# Editing a minibinder against the antitoxin HigA

A lone tryptophan sits amid a largely helical site on HigA, an HTH-type transcriptional regulator and antitoxin from Ferrimonas sediminicola. Its broad ring offers a binder a surface to rest on, among other nonpolar side chains and many acidic ones.

Target sequence: MKHMNTESITTLESAIEQFPFICEIRTPEEHEKALILMDQLTDDYDVNLAIIDILWPTIERYEKSAPELTKFNDELAKLNRGIE

Starting minibinder, 73 residues: QKAAKRFARASLTAFKAAFEKSIGKESFQEIAQKIIEIILKLAKEEGEEDEEEIVEGVEESVEIAEEIIERRQ

Modelled complex:
């Protein structure tokens, strides 16, 4: 079995430690950090595609249930029904 | 100001949903404008009155969402 490159594993571990919210957002502060990171990642989309594919669903999960977004989500629901 | 920026960036999910439901460019632009109006209304309720900053943040979020959606599809 081919041995994993130690520098690559360390780099992955460091990224996860810096951004523990990449797989699960639990606070509004983590949500803000996730959005800032997503903005940076999309500046170089092809390079960052794997991370973007993980982070985007994580952001979506939080936004659908976040208490601070209840008013926004309520207005969106009205818009999606075409109530205007 | 900080709350307004959070709402503008949180709209990435909303613009993704608008793009997926749109039938064409005019349909997306109409839906996106209504989302922008919701953001402005809520930001005003939280005391933010600088509409130019809010619009600037929303335009950034729209560009990000469009790029992600187009590349994922």
């Amino acid at each position: 079995m081919k041995h994993m490159n130690t520098e690559s594993i360390t780099t992955l571990e460091s990224a996860i430690e810096q951004f523990p919210f990449i797989c699960e957002i639990r606070t509004p502060e983590e949500h803000e950090k996730a959005l800032i990171l997503m903005d940076q990642l999309t500046d170089d989309y092809d390079v960052n595609l794997a991370i973007i594919d993980i982070l985007w669903p994580t952001i979506e999960r939080y936004e659908k249930s976040a208490p601070e977004l209840t008013k926004f989500n309520d207005e969106l629901a009205k818009l999606n029904r075409g109530i205007e | 100001q900080k709350a307004a920026k959070r709402f503008a960036r949180a709209s990435l999910t909303a613009f993704k949903a608008a793009f997926e439901k749109s039938i064409g460019k005019e349909s997306f632009q109409e839906i996106a404008q209504k989302i922008i109006e919701i953001i402005l209304k809520l930001a005003k309720e939280e005391g933010e009155e600088d509409e130019e900053e809010i619009v600037e943040g929303v335009e950034e979020s729209v560009e990000i969402a469009e790029e992600i959606i187009e590349r994922r599809q």

The binder's first helix crosses that tryptophan, target W56, and reaches target L69 and F72. Its second helix lies against target F72, L76 and L79, while its third meets target D39, T42, Y45 and W56.

All structures here are computed, and each outcome is a prediction of how binding changes, with no measurement behind it. Every candidate is made from, and compared with, the best design so far, called the reference.

## Candidate 1: A to G at position 4, L to A at position 12, I to F at position 68

With these three edits, the design is expected to be a stronger binder, and it becomes the reference.

In the first helix, leucine 12 rests on target W56, which alanine only grazes. In the third, isoleucine 68 meets target T42, Y45 and W56, whereas phenylalanine meets I52 and W56. Position 4 has no lasting contact either way. Trimming one neighbour of the tryptophan may let the helices settle better, but no edit can be credited alone.

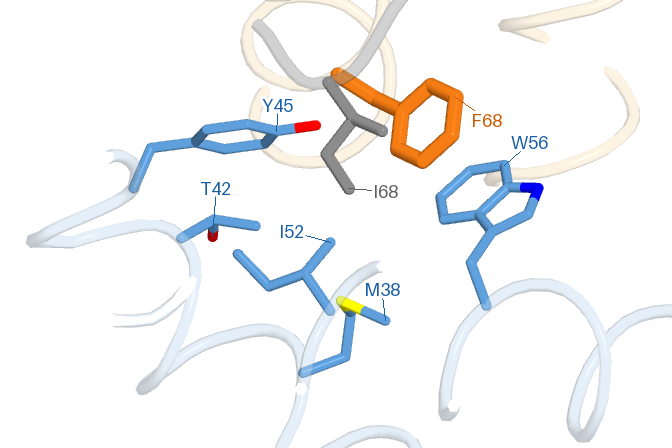
I to F at position 68, with the old side chain gray, the new one orange and target residues, including I52 and W56, blue. Throughout, dashed lines are the polar contacts of just the one model drawn; the discussion ignores those that don't recur across predictions.

## Candidate 2: F to M at position 7, I to M at position 38, R to L at position 72

This candidate is expected to be a much weaker binder, so the reference stays.

It cannot be placed reliably on the target, leaving only the old contacts to reason from. Binder F7 and I38 both touch target F72, while binder R72 forms a hydrogen bond to target Y45 and a salt bridge to target D53. Flexible methionines may fit less snugly, and leucine can make neither polar link.

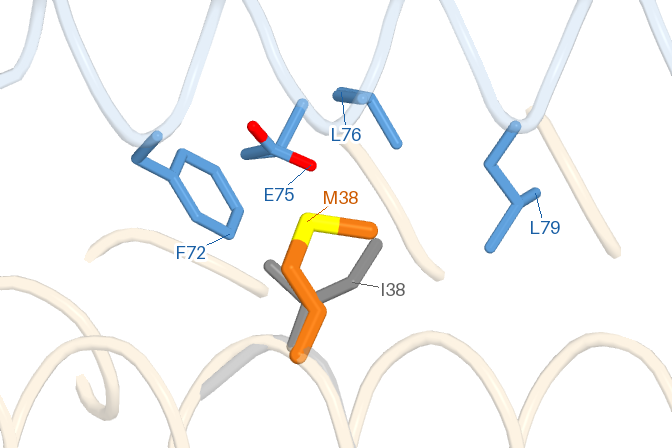
I to M at position 38, with target F72, E75, L76 and L79.

## Candidate 3: A to I at position 14, R to M at position 71

A much weaker binder is expected from this pair, and both edits are dropped.

In the reference, binder A14 sits against target L76, and binder R71 lies on target Y45 while pairing with target D46. No dependable bound structure emerges after the edits. Isoleucine may overfill a space suited to alanine, though the loss of arginine's charge comes with it.

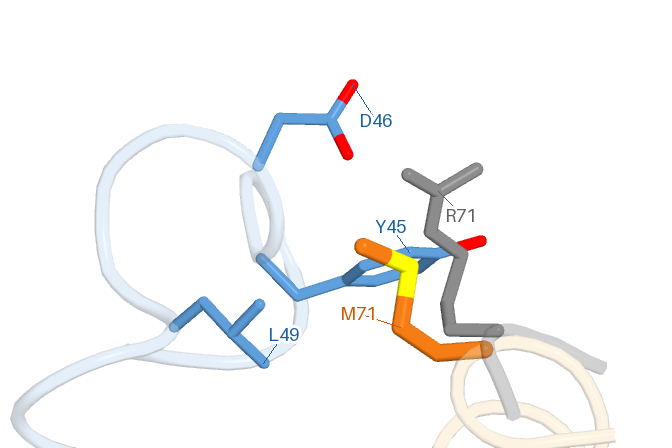
R to M at position 71, with target Y45, D46 and L49.

## Candidate 4: R to Q at position 9, F to V at position 68

The result is expected to be a stronger binder, and both edits enter the reference.

Position 9, in the first helix, exchanges a salt bridge with target E32 for contact with target L35. Valine 68 keeps target W56 and releases I52. Elsewhere, binder A12 and T13 gain backbone hydrogen bonds to target E63, and T13 reaches target K64. A better-seated first helix may outweigh the lost charge pair, though either edit could be responsible.

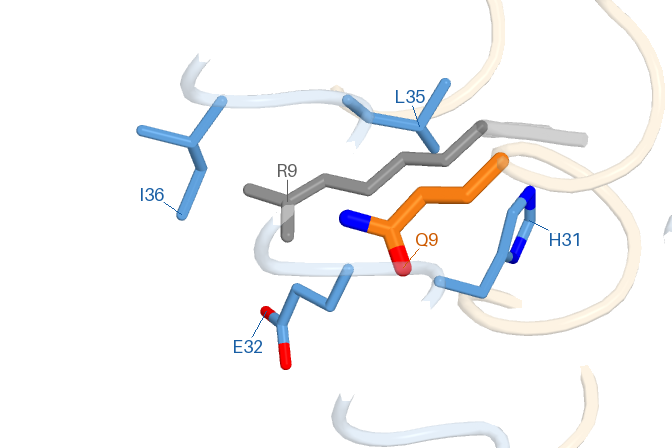
R to Q at position 9, with target H31, E32, L35 and I36.

## Candidate 5: S to T at position 11

Threonine here is expected to make a much weaker binder, so serine stays.

Serine only brushes target E63 and F72, while threonine presses on F72. Meanwhile binder T13 loses target K64, binder I38 loses target L76, and binder E45 loses its salt bridge to target K71. A single added methyl group may wedge the surfaces out of alignment, so a new contact need not be a gain.

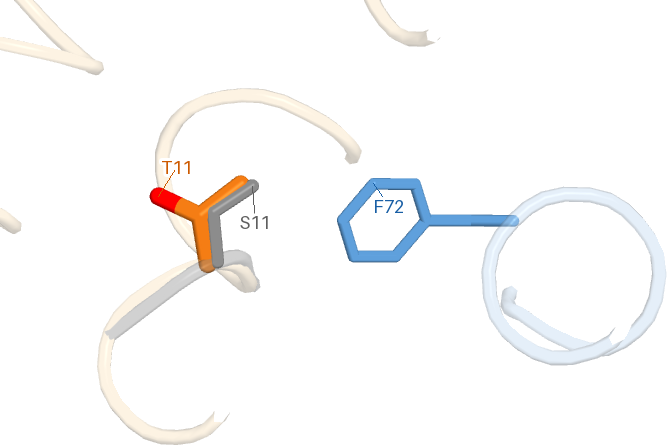
S to T at position 11, with target F72.

## Candidate 6: Q to I at position 9, E to W at position 67

Together these edits are expected to give a much weaker binder, and neither is kept.

Isoleucine 9 retains target L35 and adds E32, placing a nonpolar group by an acid. In the third helix, tryptophan 67 retains target T42 and adds Y45. However, binder A12 and T13 lose their backbone hydrogen bonds to target E63, suggesting that the extra packing comes with a shifted first helix.

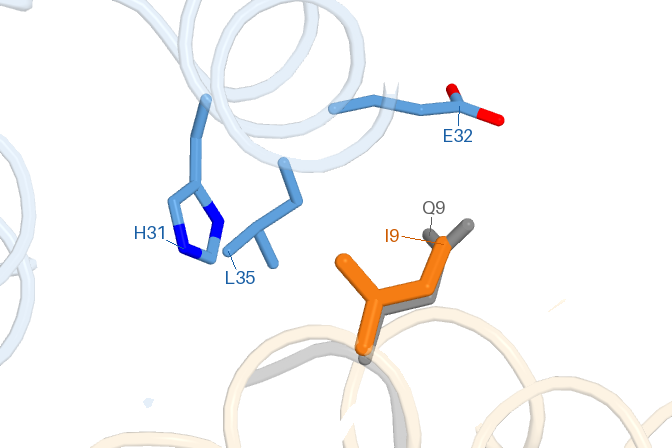
Q to I at position 9, with target H31, E32 and L35.

## Candidate 7: A to S at position 14, I to L at position 38

The reference holds, as this candidate is expected to be a much weaker binder.

Serine 14 touches target L76 as alanine does, but brings a hydroxyl to an oily surface. Leucine 38 keeps target F72, E75 and L76 and loses L79, perhaps because it branches farther from the backbone than isoleucine. The backbone hydrogen bonds to target E63 also disappear. Either edit could account for the loss.

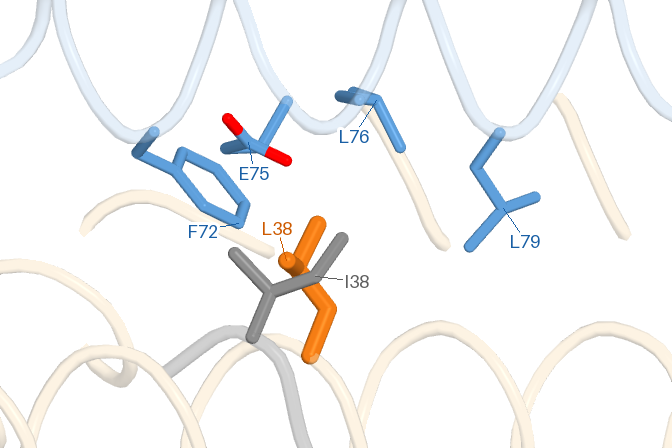
I to L at position 38, with target F72, E75, L76 and L79.

## Candidate 8: I to Q at position 38, I to V at position 64

Replacing both isoleucines is expected to yield a much weaker binder, and the candidate is set aside.

Binder I38 covers the patch around target F72 and L76, while binder I64, in the third helix, touches target L35 and W56. Their replacements have no trustworthy modelled contacts. Burying a polar amide among nonpolar groups is a plausible cost, as is valine's shorter reach.

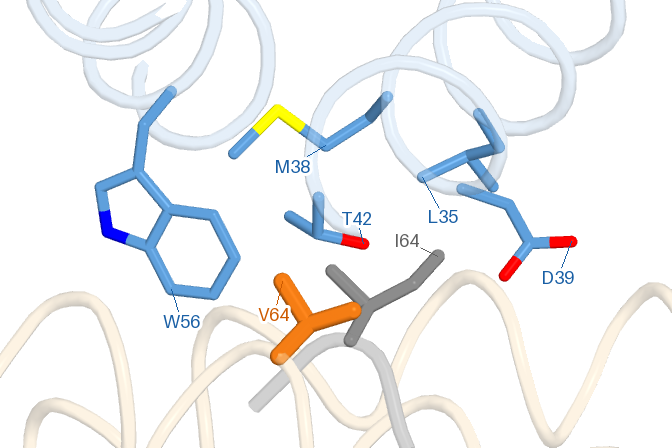
I to V at position 64, with target L35, M38, D39, T42 and W56.

## Candidate 9: A to T at position 10, A to N at position 12, R to E at position 71

This combination is expected to be a much weaker binder and is discarded.

In the reference, binder A10 touches target L69, binder A12 meets target W56 and E63, and binder R71 rests on target Y45. How the edited binder would sit is uncertain. Larger, polar side chains in place of two alanines may keep the first helix from approaching closely.

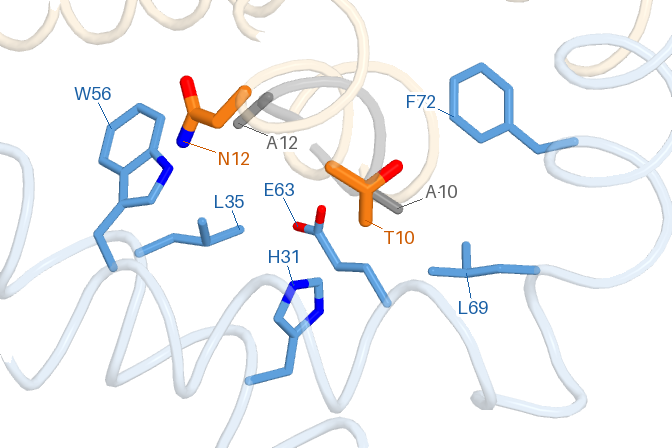
A to T at position 10 and A to N at position 12, with target residues including W56, E63 and L69.

## Candidate 10: A to M at position 12, V to I at position 68

These edits are expected to produce a weaker binder, so A12 and V68 remain.

Methionine keeps target W56 and adds L35, but the backbone hydrogen bond from position 12 to target E63 goes. Isoleucine extends beyond target W56 to T42 and Y45. The pair resembles the starting leucine and isoleucine, and may similarly crowd the tryptophan.

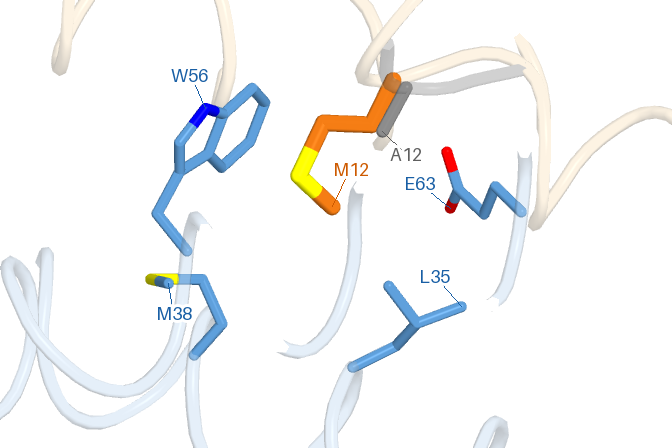
A to M at position 12, with target L35, M38, W56 and E63.

## Candidate 11: R to E at position 71

With this charge reversed, the design is expected to be a comparable binder, and the reference is unchanged.

Glutamate keeps arginine's contact with target Y45 and adds L49 and I52, but lies near the like charge of target D53. These effects may cancel. The result also points to the edits at positions 10 and 12 as the likelier trouble in candidate 9.

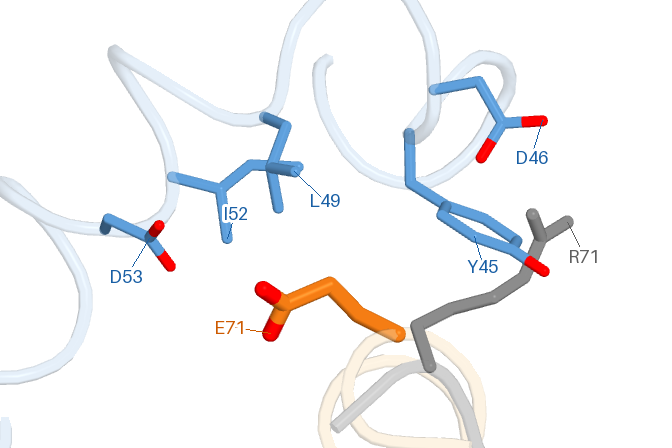
R to E at position 71, with target Y45, D46, L49, I52 and D53.

## Candidate 12: I to V at position 38, R to N at position 71

Neither a stronger nor a weaker binder is expected, and the edits are not carried forward.

Valine 38 preserves isoleucine's contacts with target F72, E75, L76 and L79, and asparagine 71 still meets target Y45. Like isoleucine, valine is nonpolar and branches next to the backbone. That shape may be what methionine, leucine and glutamine lack here, although each comes with other edits.

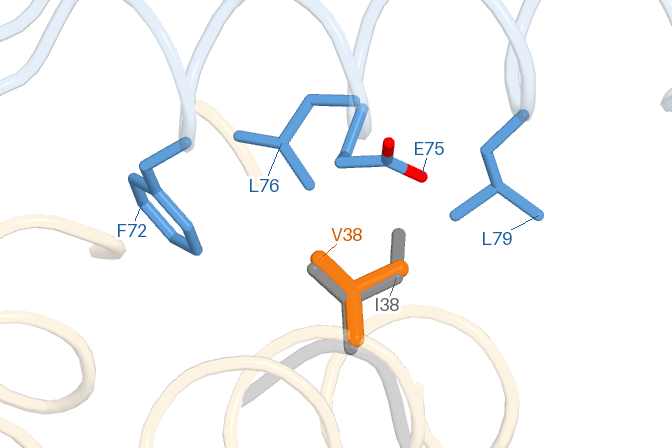
I to V at position 38, with target F72, E75, L76 and L79.

## Candidate 13: I to T at position 35, E to M at position 60

This candidate is expected to be a weaker binder and is not adopted.

In the third helix, glutamate 60 scarcely reaches target L35 and I36, whereas methionine lies against both and against D39. In the second, position 35 switches from target L76 to F72, and binder I38 loses both. Disturbing that nonpolar patch may cost more than the methionine gains.

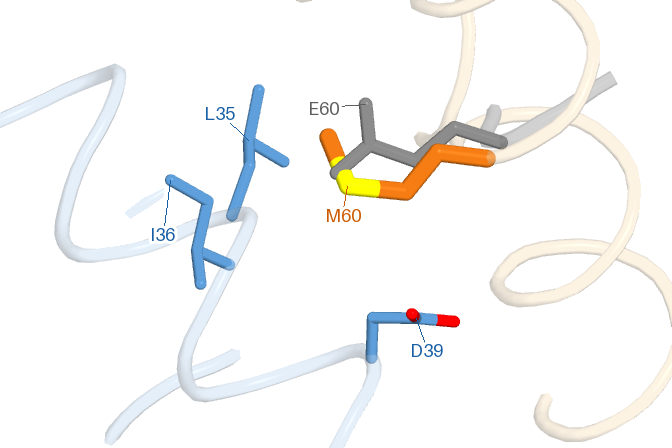
E to M at position 60, with target L35, I36 and D39.

## Candidate 14: K to Y at position 16

With tyrosine here, the design is expected to be a much stronger binder, and it becomes the reference.

Both side chains reach from the first helix to target W56, but an aromatic ring probably matches the flat tryptophan better than a flexible lysine. Farther off, binder R6 gains a hydrogen bond to target H31 and a salt bridge to target E68. Binder A10 now meets target E63, while binder A12 loses its backbone bond to it. The gain belongs to this one edit, though some may come through those shifts.

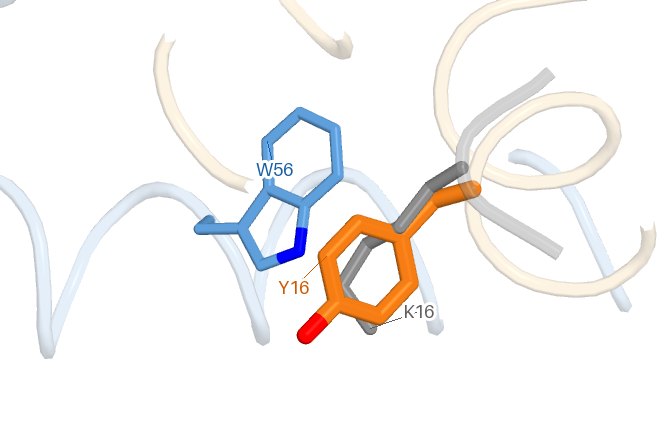
K to Y at position 16, with target W56.

## Candidate 15: F to M at position 7, I to V at position 64

A weaker binder is expected from these edits, so F7 and I64 stay.

Phenylalanine 7 spans target L69 and F72, but methionine reaches only F72. Isoleucine 64 touches target M38 and D39, but valine keeps only D39. Each edit thus gives up a nonpolar partner, which may explain the decline. Binder T13 also loses target I59 and its backbone bond to target E63.

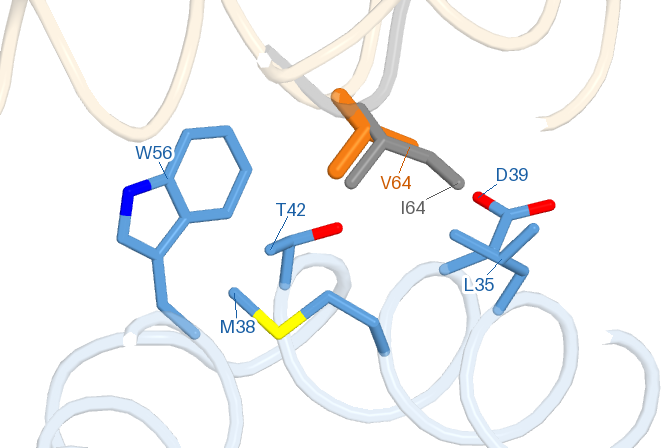
I to V at position 64, with target L35, M38, D39, T42 and W56.

## Candidate 16: R to K at position 71

The lysine version is expected to be about as strong a binder as the reference, which keeps arginine.

Lysine holds the contact with target Y45 but lacks the salt bridge to target D46. That bridge therefore seems to contribute little, consistent with the tolerance for glutamate and asparagine here.

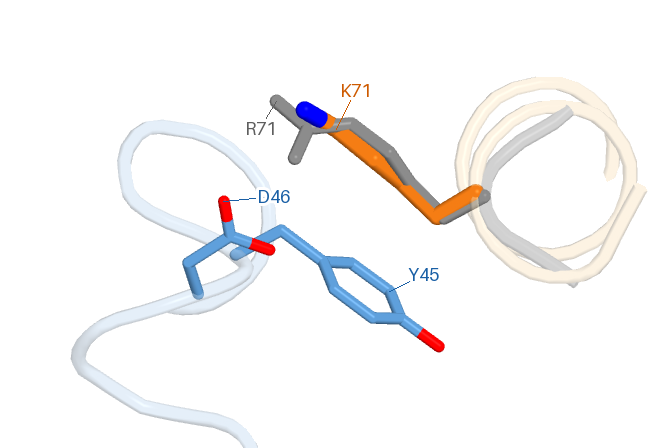
R to K at position 71, with target Y45 and D46.

## What HigA wants from a binder

The best design overall is candidate 14, expected to be a much stronger binder than the start, with a confidently modelled interface. It carries A to G at position 4, R to Q at position 9, L to A at position 12, K to Y at position 16 and I to V at position 68.

Final sequence: QKAGKRFAQASATAFYAAFEKSIGKESFQEIAQKIIEIILKLAKEEGEEDEEEIVEGVEESVEIAEEVIERRQ

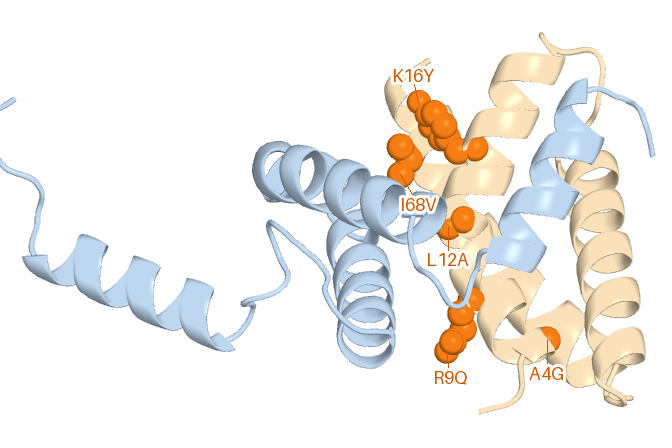
The whole final complex, with the target pale blue, the binder pale orange and side chains that differ from the start as orange spheres.

Around target W56, the predictions favor tyrosine at binder position 16, the clearest single gain, accompanied by compact alanine at 12 and valine at 68. They also favor small side chains at binder positions 10, 11 and 14, where the first helix appears to need room, though only position 11 is tested alone.

On the patch formed by target L69, F72, L76 and L79, they favor phenylalanine at binder position 7, isoleucine at 35, and isoleucine or valine at 38. Isoleucine at binder position 64 seems to suit target M38. Binder R6 and T13 supply polar links to target H31, E68 and E63, but neither is varied. Binder position 71 accepts polar side chains of either charge.

The predictions argue against enlarging the first helix's small contact residues, putting polar groups on the nonpolar patch, or adding bulk simply to touch more of the target.